User: The target is a DUF5331 domain-containing protein from Geminocystis, possibly just one domain: MEEFEEFKAQLKEKWLNYYQVNLSCLEKNKLQILQCEFPVNNVNTGAKEYQIRPIDSIILSIIISFDQKTKDYIQFLSMATNDTYRIVELLGLNFDPKIELEKRKEERAKNQLIEPPSPLDEFRNKNF

The starting nanobody is: QVQLQESGGGLVQAGGSLRVSCAASGRTSGIKAIAWFRQAPGKEREFLAAMVLDELTDYGDSVRGRFTISRDYAKNSVDLQLDGLRPEDTAVYYCAALTKPLNPSIPGNYDYWGQGTQVTVSS

Where do they meet?

Model: On a mostly helical surface. The target's Phe4, Tyr73, Phe76 and Leu77 form a hydrophobic patch, with Ala80 and Leu90 along the same site. Nanobody Lys32 and Glu55 form salt bridges with target Glu3 and Arg86. Numbering is sequential along each chain, not an antibody scheme. Every structure and every gain, loss or neutral effect here is computed rather than measured.

User: Each mutant is compared with the parent sequence, the best nanobody so far. Is Gly30→Ala with Val52→Trp a stronger binder?

Model: No, it's predicted to be far weaker, with no reliable docking arrangement. In the parent, Gly30 in CDR1 grazes target Glu3, and Val52 in CDR2 rests against target Phe76. Tryptophan may be too bulky there, though either mutation could be responsible.

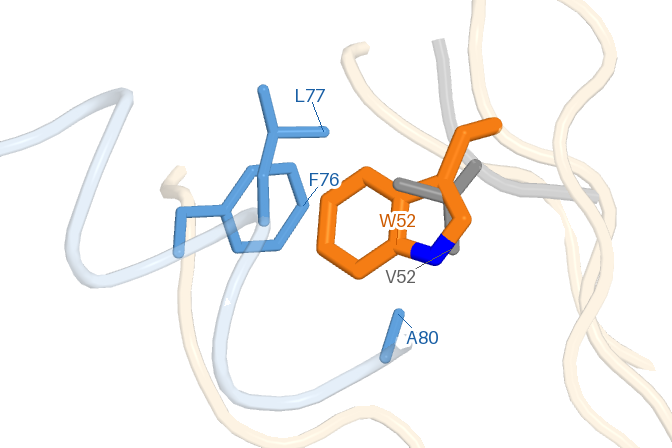
Val52→Trp overlaid on the parent's pose near target Phe76, Leu77 and Ala80, with the old side chain gray, the new one orange and target residues blue. These views use one predicted model apiece and draw its polar contacts as dashes; the discussion ignores those that don't recur across predictions.

User: Is Glu55→Tyr bad news for binding?

Model: Yes, the prediction is worse. Tyrosine keeps this CDR2 position against target Leu90 but loses the salt bridge to target Arg86. A neutral ring apparently can't replace that charge pairing.

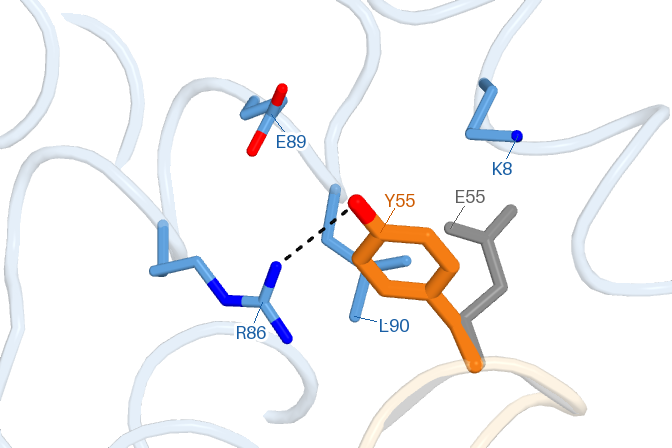
Glu55→Tyr with target Arg86, Glu89 and Leu90.

User: Does Ser29→Glu with Leu56→Phe improve or spoil binding?

Model: It spoils it badly in the model, leaving no dependable pose. Ser29 lies against target Glu2 and shares a backbone hydrogen bond with Glu3, so another acid might be repelled. Leu56 fits against target Ala80, Thr81 and Leu90, where a rigid ring might not. Either could explain it.

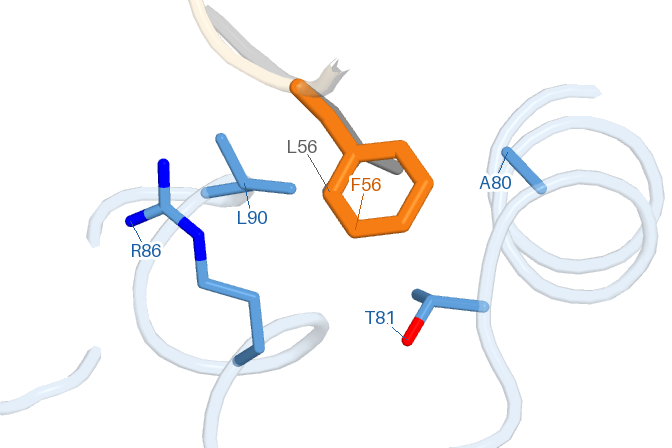
Leu56→Phe with target Ala80, Thr81, Arg86 and Leu90.

User: Does Asp58→Val make a stronger binder?

Model: Yes, it's predicted to be stronger, and becomes the parent sequence. Aspartate at this CDR2 position only brushes target Ala80, whereas valine settles against it. A nonpolar side chain probably suits alanine's methyl group better than a charge that needs water.

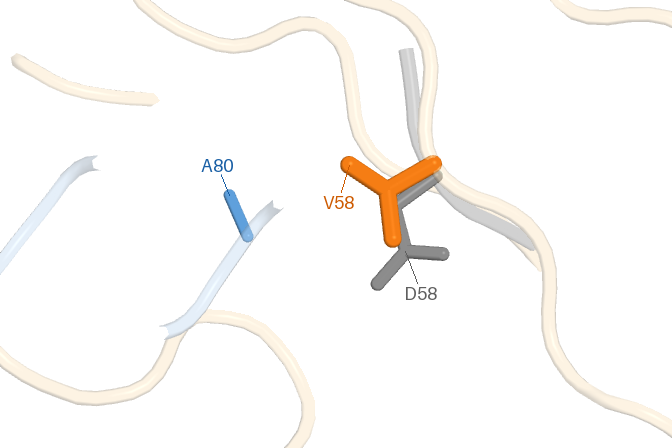
Asp58→Val with target Ala80.

User: Would Leu98→Phe be bad news?

Model: Yes, its computed binding is far worse. Both side chains at this CDR3 position contact target Phe76, so the contacts don't explain the drop. The larger, flatter ring may simply fit poorly.

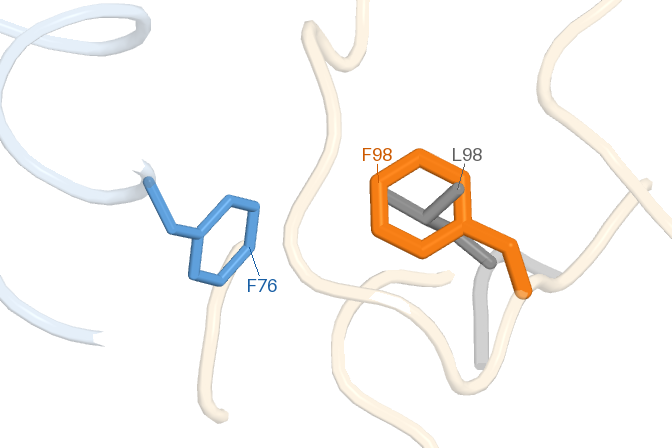
Leu98→Phe with target Phe76.

User: Do Thr28→Leu and Ser29→Gln together help or harm?

Model: They're expected to harm binding. Thr28 grazes target Met1, while leucine finds no lasting contact. Gln29 hydrogen-bonds to target Glu2, but the backbone bond Ser29 makes to Met1 in this parent disappears. That may be a poor exchange, though the two effects can't be separated.

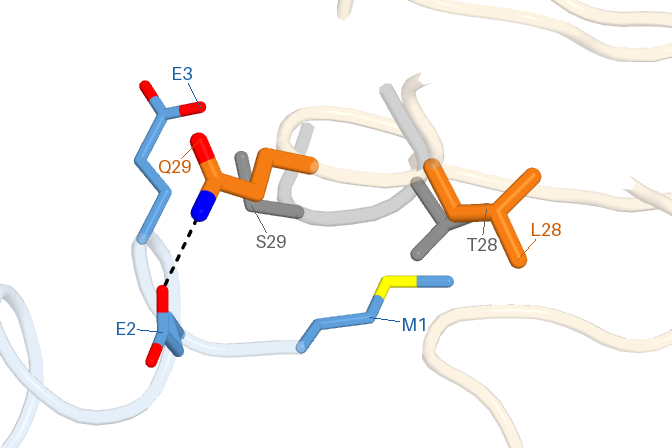
Thr28→Leu and Ser29→Gln with target Met1, Glu2 and Glu3.

User: Is the Lys32→Leu, Val58→Leu mutant stronger?

Model: Yes, according to the prediction, and both mutations enter the parent sequence. Leu32 in CDR1 gives up the salt bridge with target Glu3, keeps Tyr73 and Phe76, and adds Phe4. Leu58 leaves target Ala80 and just skims Met79, while neighboring contacts also shift. Leucine plausibly suits the aromatic patch better than lysine, but neither mutation is tested alone.

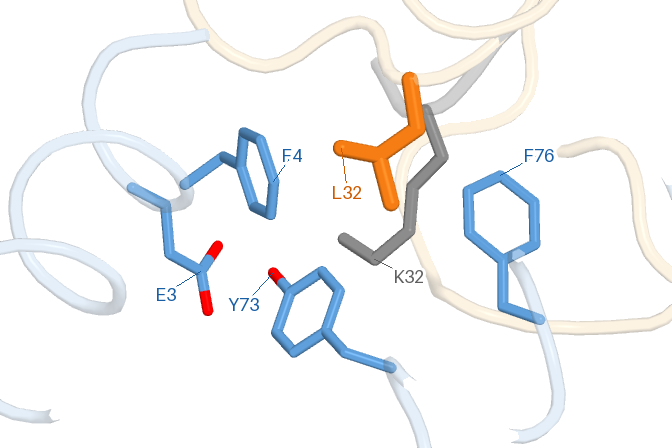
Lys32→Leu with target Glu3, Phe4, Tyr73 and Phe76.

User: Is Ser29→Asn with Asp54→Pro bad news?

Model: Yes, modelled binding falls. Asn29 still touches target Glu2 but loses serine's backbone bonds to Met1 and Glu2. Pro54 reaches target Leu90, where aspartate has no stable contact, yet neighboring Glu55 loses its salt bridge to target Arg86. Proline may distort CDR2, and either loss could matter.

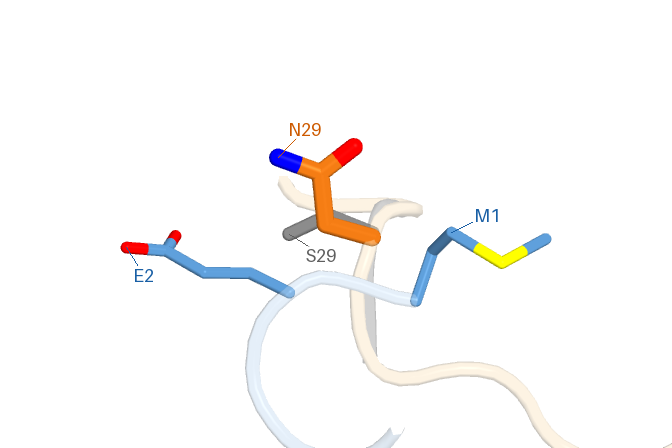
Ser29→Asn with target Met1 and Glu2.

User: Does Val52→Asn with Asn103→Trp improve things or spoil them?

Model: Predicted binding drops sharply, and the complex has no trustworthy pose. Val52 sits against target Phe76 and Ala80, and Asn103 in CDR3 against target Met79. A polar amide on that greasy surface could be costly, as could tryptophan's bulk.

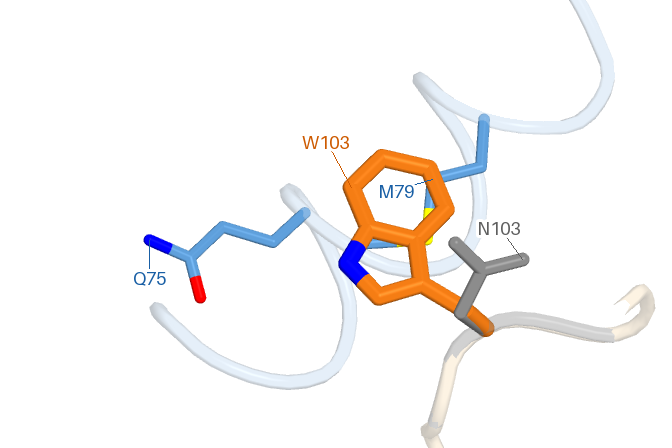
Asn103→Trp overlaid on the parent's pose near target Gln75 and Met79.

User: Do Pro101→Ala and Pro104→Ile give a stronger binder?

Model: No, it's predicted to bind about as well, so the parent stays. In CDR3, Ala101 keeps proline's contacts with target Asp72, Tyr73 and Phe76, and Ile104 keeps those with Phe76 and Met79. Neither proline ring seems essential.

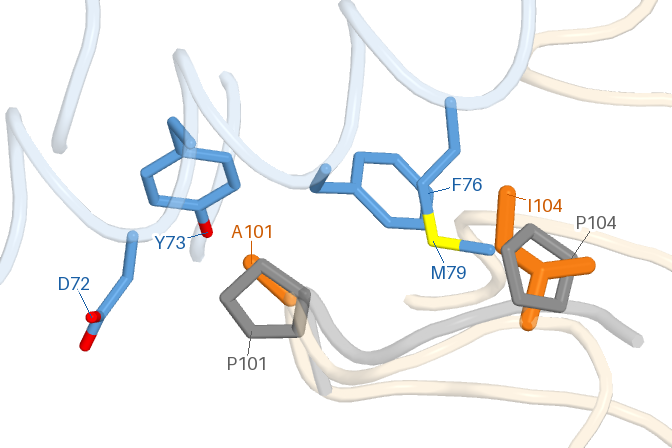
Pro101→Ala and Pro104→Ile with target Asp72, Tyr73, Phe76 and Met79.

User: Is Gly30→Ile bad news?

Model: Neither good nor bad in the model, and it isn't kept. Glycine scarcely meets target Met1 and Glu2, and isoleucine has no persistent contact, although nanobody Arg27 gains a salt bridge to Glu2. This tolerance suggests that Trp52, rather than Ala30, was the trouble in the first mutant.

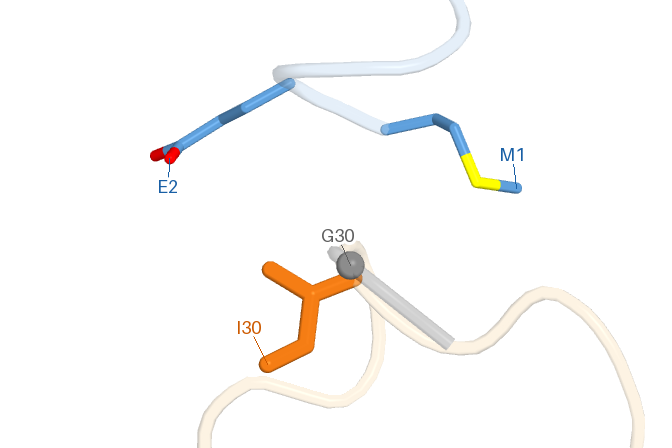
Gly30→Ile with target Met1 and Glu2.

User: Does Pro101→Val with Asn103→Tyr help or hurt?

Model: It's expected to hurt. Val101 keeps target Asp72 and Phe76 but trades Tyr73 for Gln75 and Met79, while Tyr103 stays on Met79. Despite gains elsewhere, nanobody Pro104 loses target Phe76 and Met79, and Leu32 loses Phe4. Either mutation might unsettle CDR3.

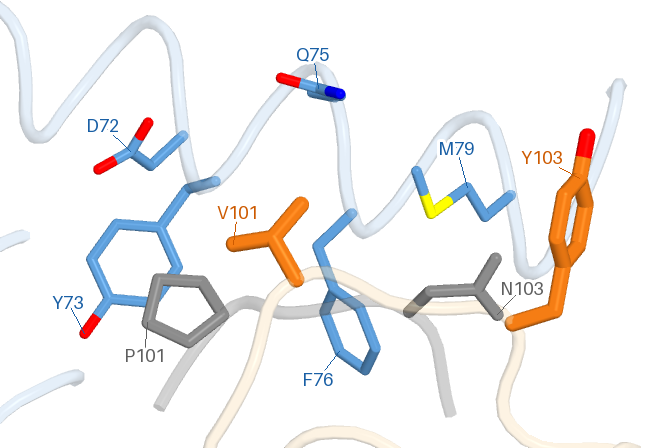
Pro101→Val and Asn103→Tyr with target Asp72, Tyr73, Gln75, Phe76 and Met79.

User: Is Leu58→Asp with Asn103→Ser a stronger binder?

Model: No, it's predicted to be weaker. Position 58 still skims target Met79 and position 103 still rests on it, so the contacts offer no explanation. Restoring the charge is a plausible cause, since replacing Asp58 helped earlier, but Ser103 may contribute.

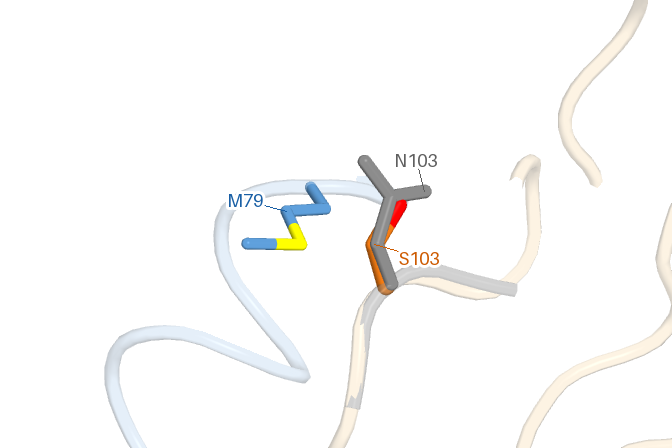
Asn103→Ser with target Met79.

User: Are Thr57→Ala and Pro101→Phe bad news?

Model: No, the prediction is good news, and both join the parent sequence. Ala57 in CDR2 loses threonine's faint touch on target Ala80. Phe101 keeps target Asp72, Tyr73 and Phe76 and extends to Lys69. Nanobody Leu53 regains target Tyr73 and Phe76, though some other contacts lapse, including Leu32's with Phe4. The ring probably covers more of the helix, but Ala57 may share the credit.

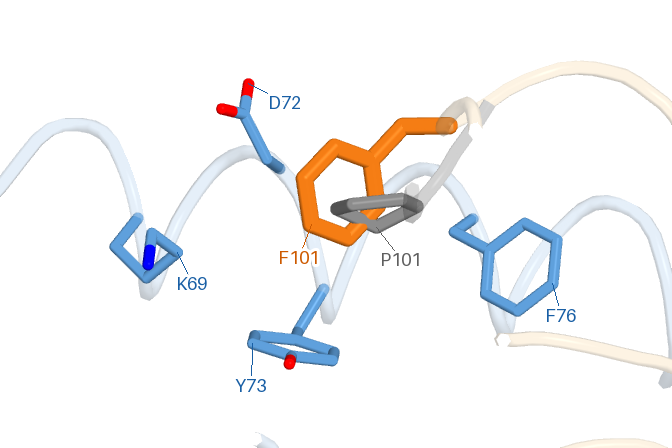
Pro101→Phe with target Lys69, Asp72, Tyr73 and Phe76.

User: Does Thr28→Ala with Leu53→Glu improve or spoil binding?

Model: It spoils predicted binding severely. Leu53 in CDR2 nestles among target Phe4, Tyr73, Phe76 and Leu77, and glutamate retains only Phe4. Ala28 loses a light touch on target Met1, and Ser29 its backbone bond to target Glu3. A charge in the hydrophobic patch is the likelier cause, though it isn't tested alone.

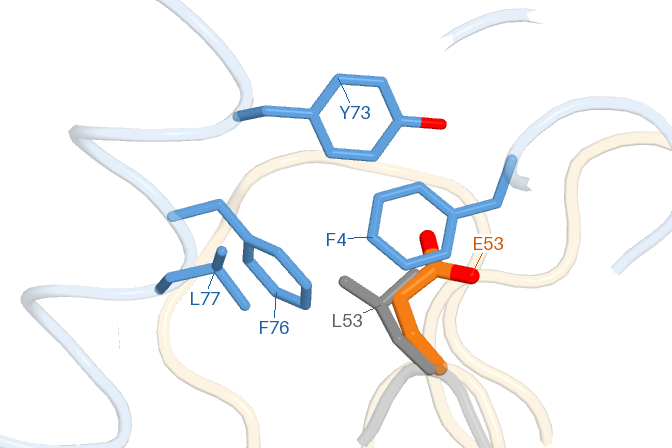
Leu53→Glu with target Phe4, Tyr73, Phe76 and Leu77.

User: Is the Leu58→Ile mutant stronger?

Model: No, computed binding is about the same, so leucine stays. Leu58 rests on target Ala80 in this parent, and isoleucine does too, although nanobody Leu56 loses that contact. Being nonpolar seems to matter more here than exact branching.

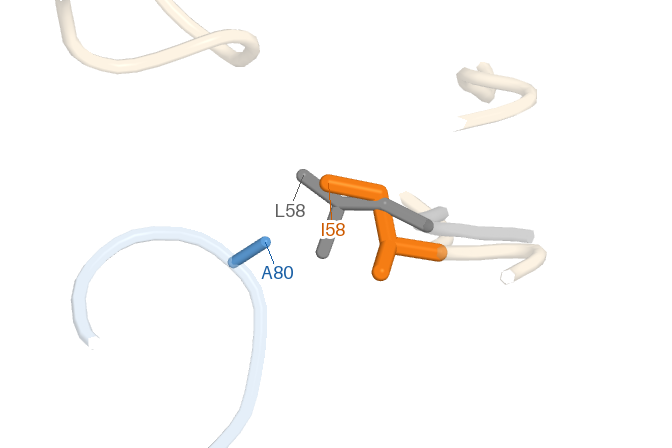
Leu58→Ile with target Ala80.

User: Which design is best overall?

Model: The one carrying Lys32→Leu, Thr57→Ala, Asp58→Leu and Pro101→Phe, predicted to bind far better than the start, with a confidently modelled interface: QVQLQESGGGLVQAGGSLRVSCAASGRTSGILAIAWFRQAPGKEREFLAAMVLDELALYGDSVRGRFTISRDYAKNSVDLQLDGLRPEDTAVYYCAALTKFLNPSIPGNYDYWGQGTQVTVSS

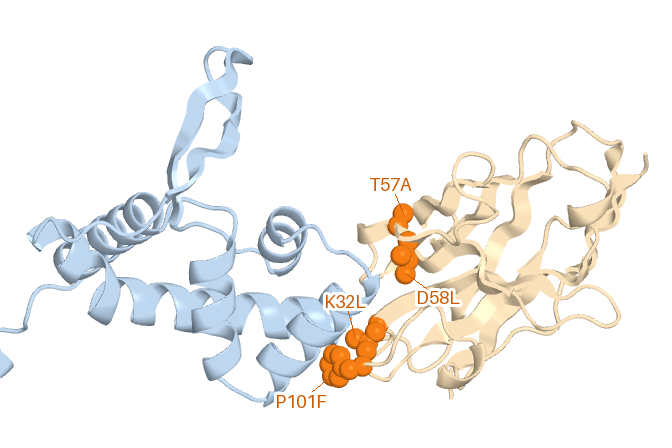
The final complex, with the target pale blue, the nanobody pale orange and side chains differing from the start as orange spheres.

User: What does this target want from a binder?

Model: The predictions favor nonpolar side chains fitted around target Phe76 and its neighbors. Nanobody Leu32, Val52, Leu53, Leu98, Phe101 and Pro104 carry that patch, with a ring suiting position 101 but not 98. Toward target Ala80, they favor Leu56 and an aliphatic residue at 58.

At the edges, they favor Glu55 beside target Arg86, though the final model shows a backbone hydrogen bond there instead of the salt bridge. They also favor Ser29, whose backbone pairs with the target's N-terminus.

They argue against acids at 53 and 58, bulky or polar replacements at 52, a ring at 56 and proline at 54. Most of those warnings come from double mutants, so they are less certain than the case against Phe98 or Tyr55.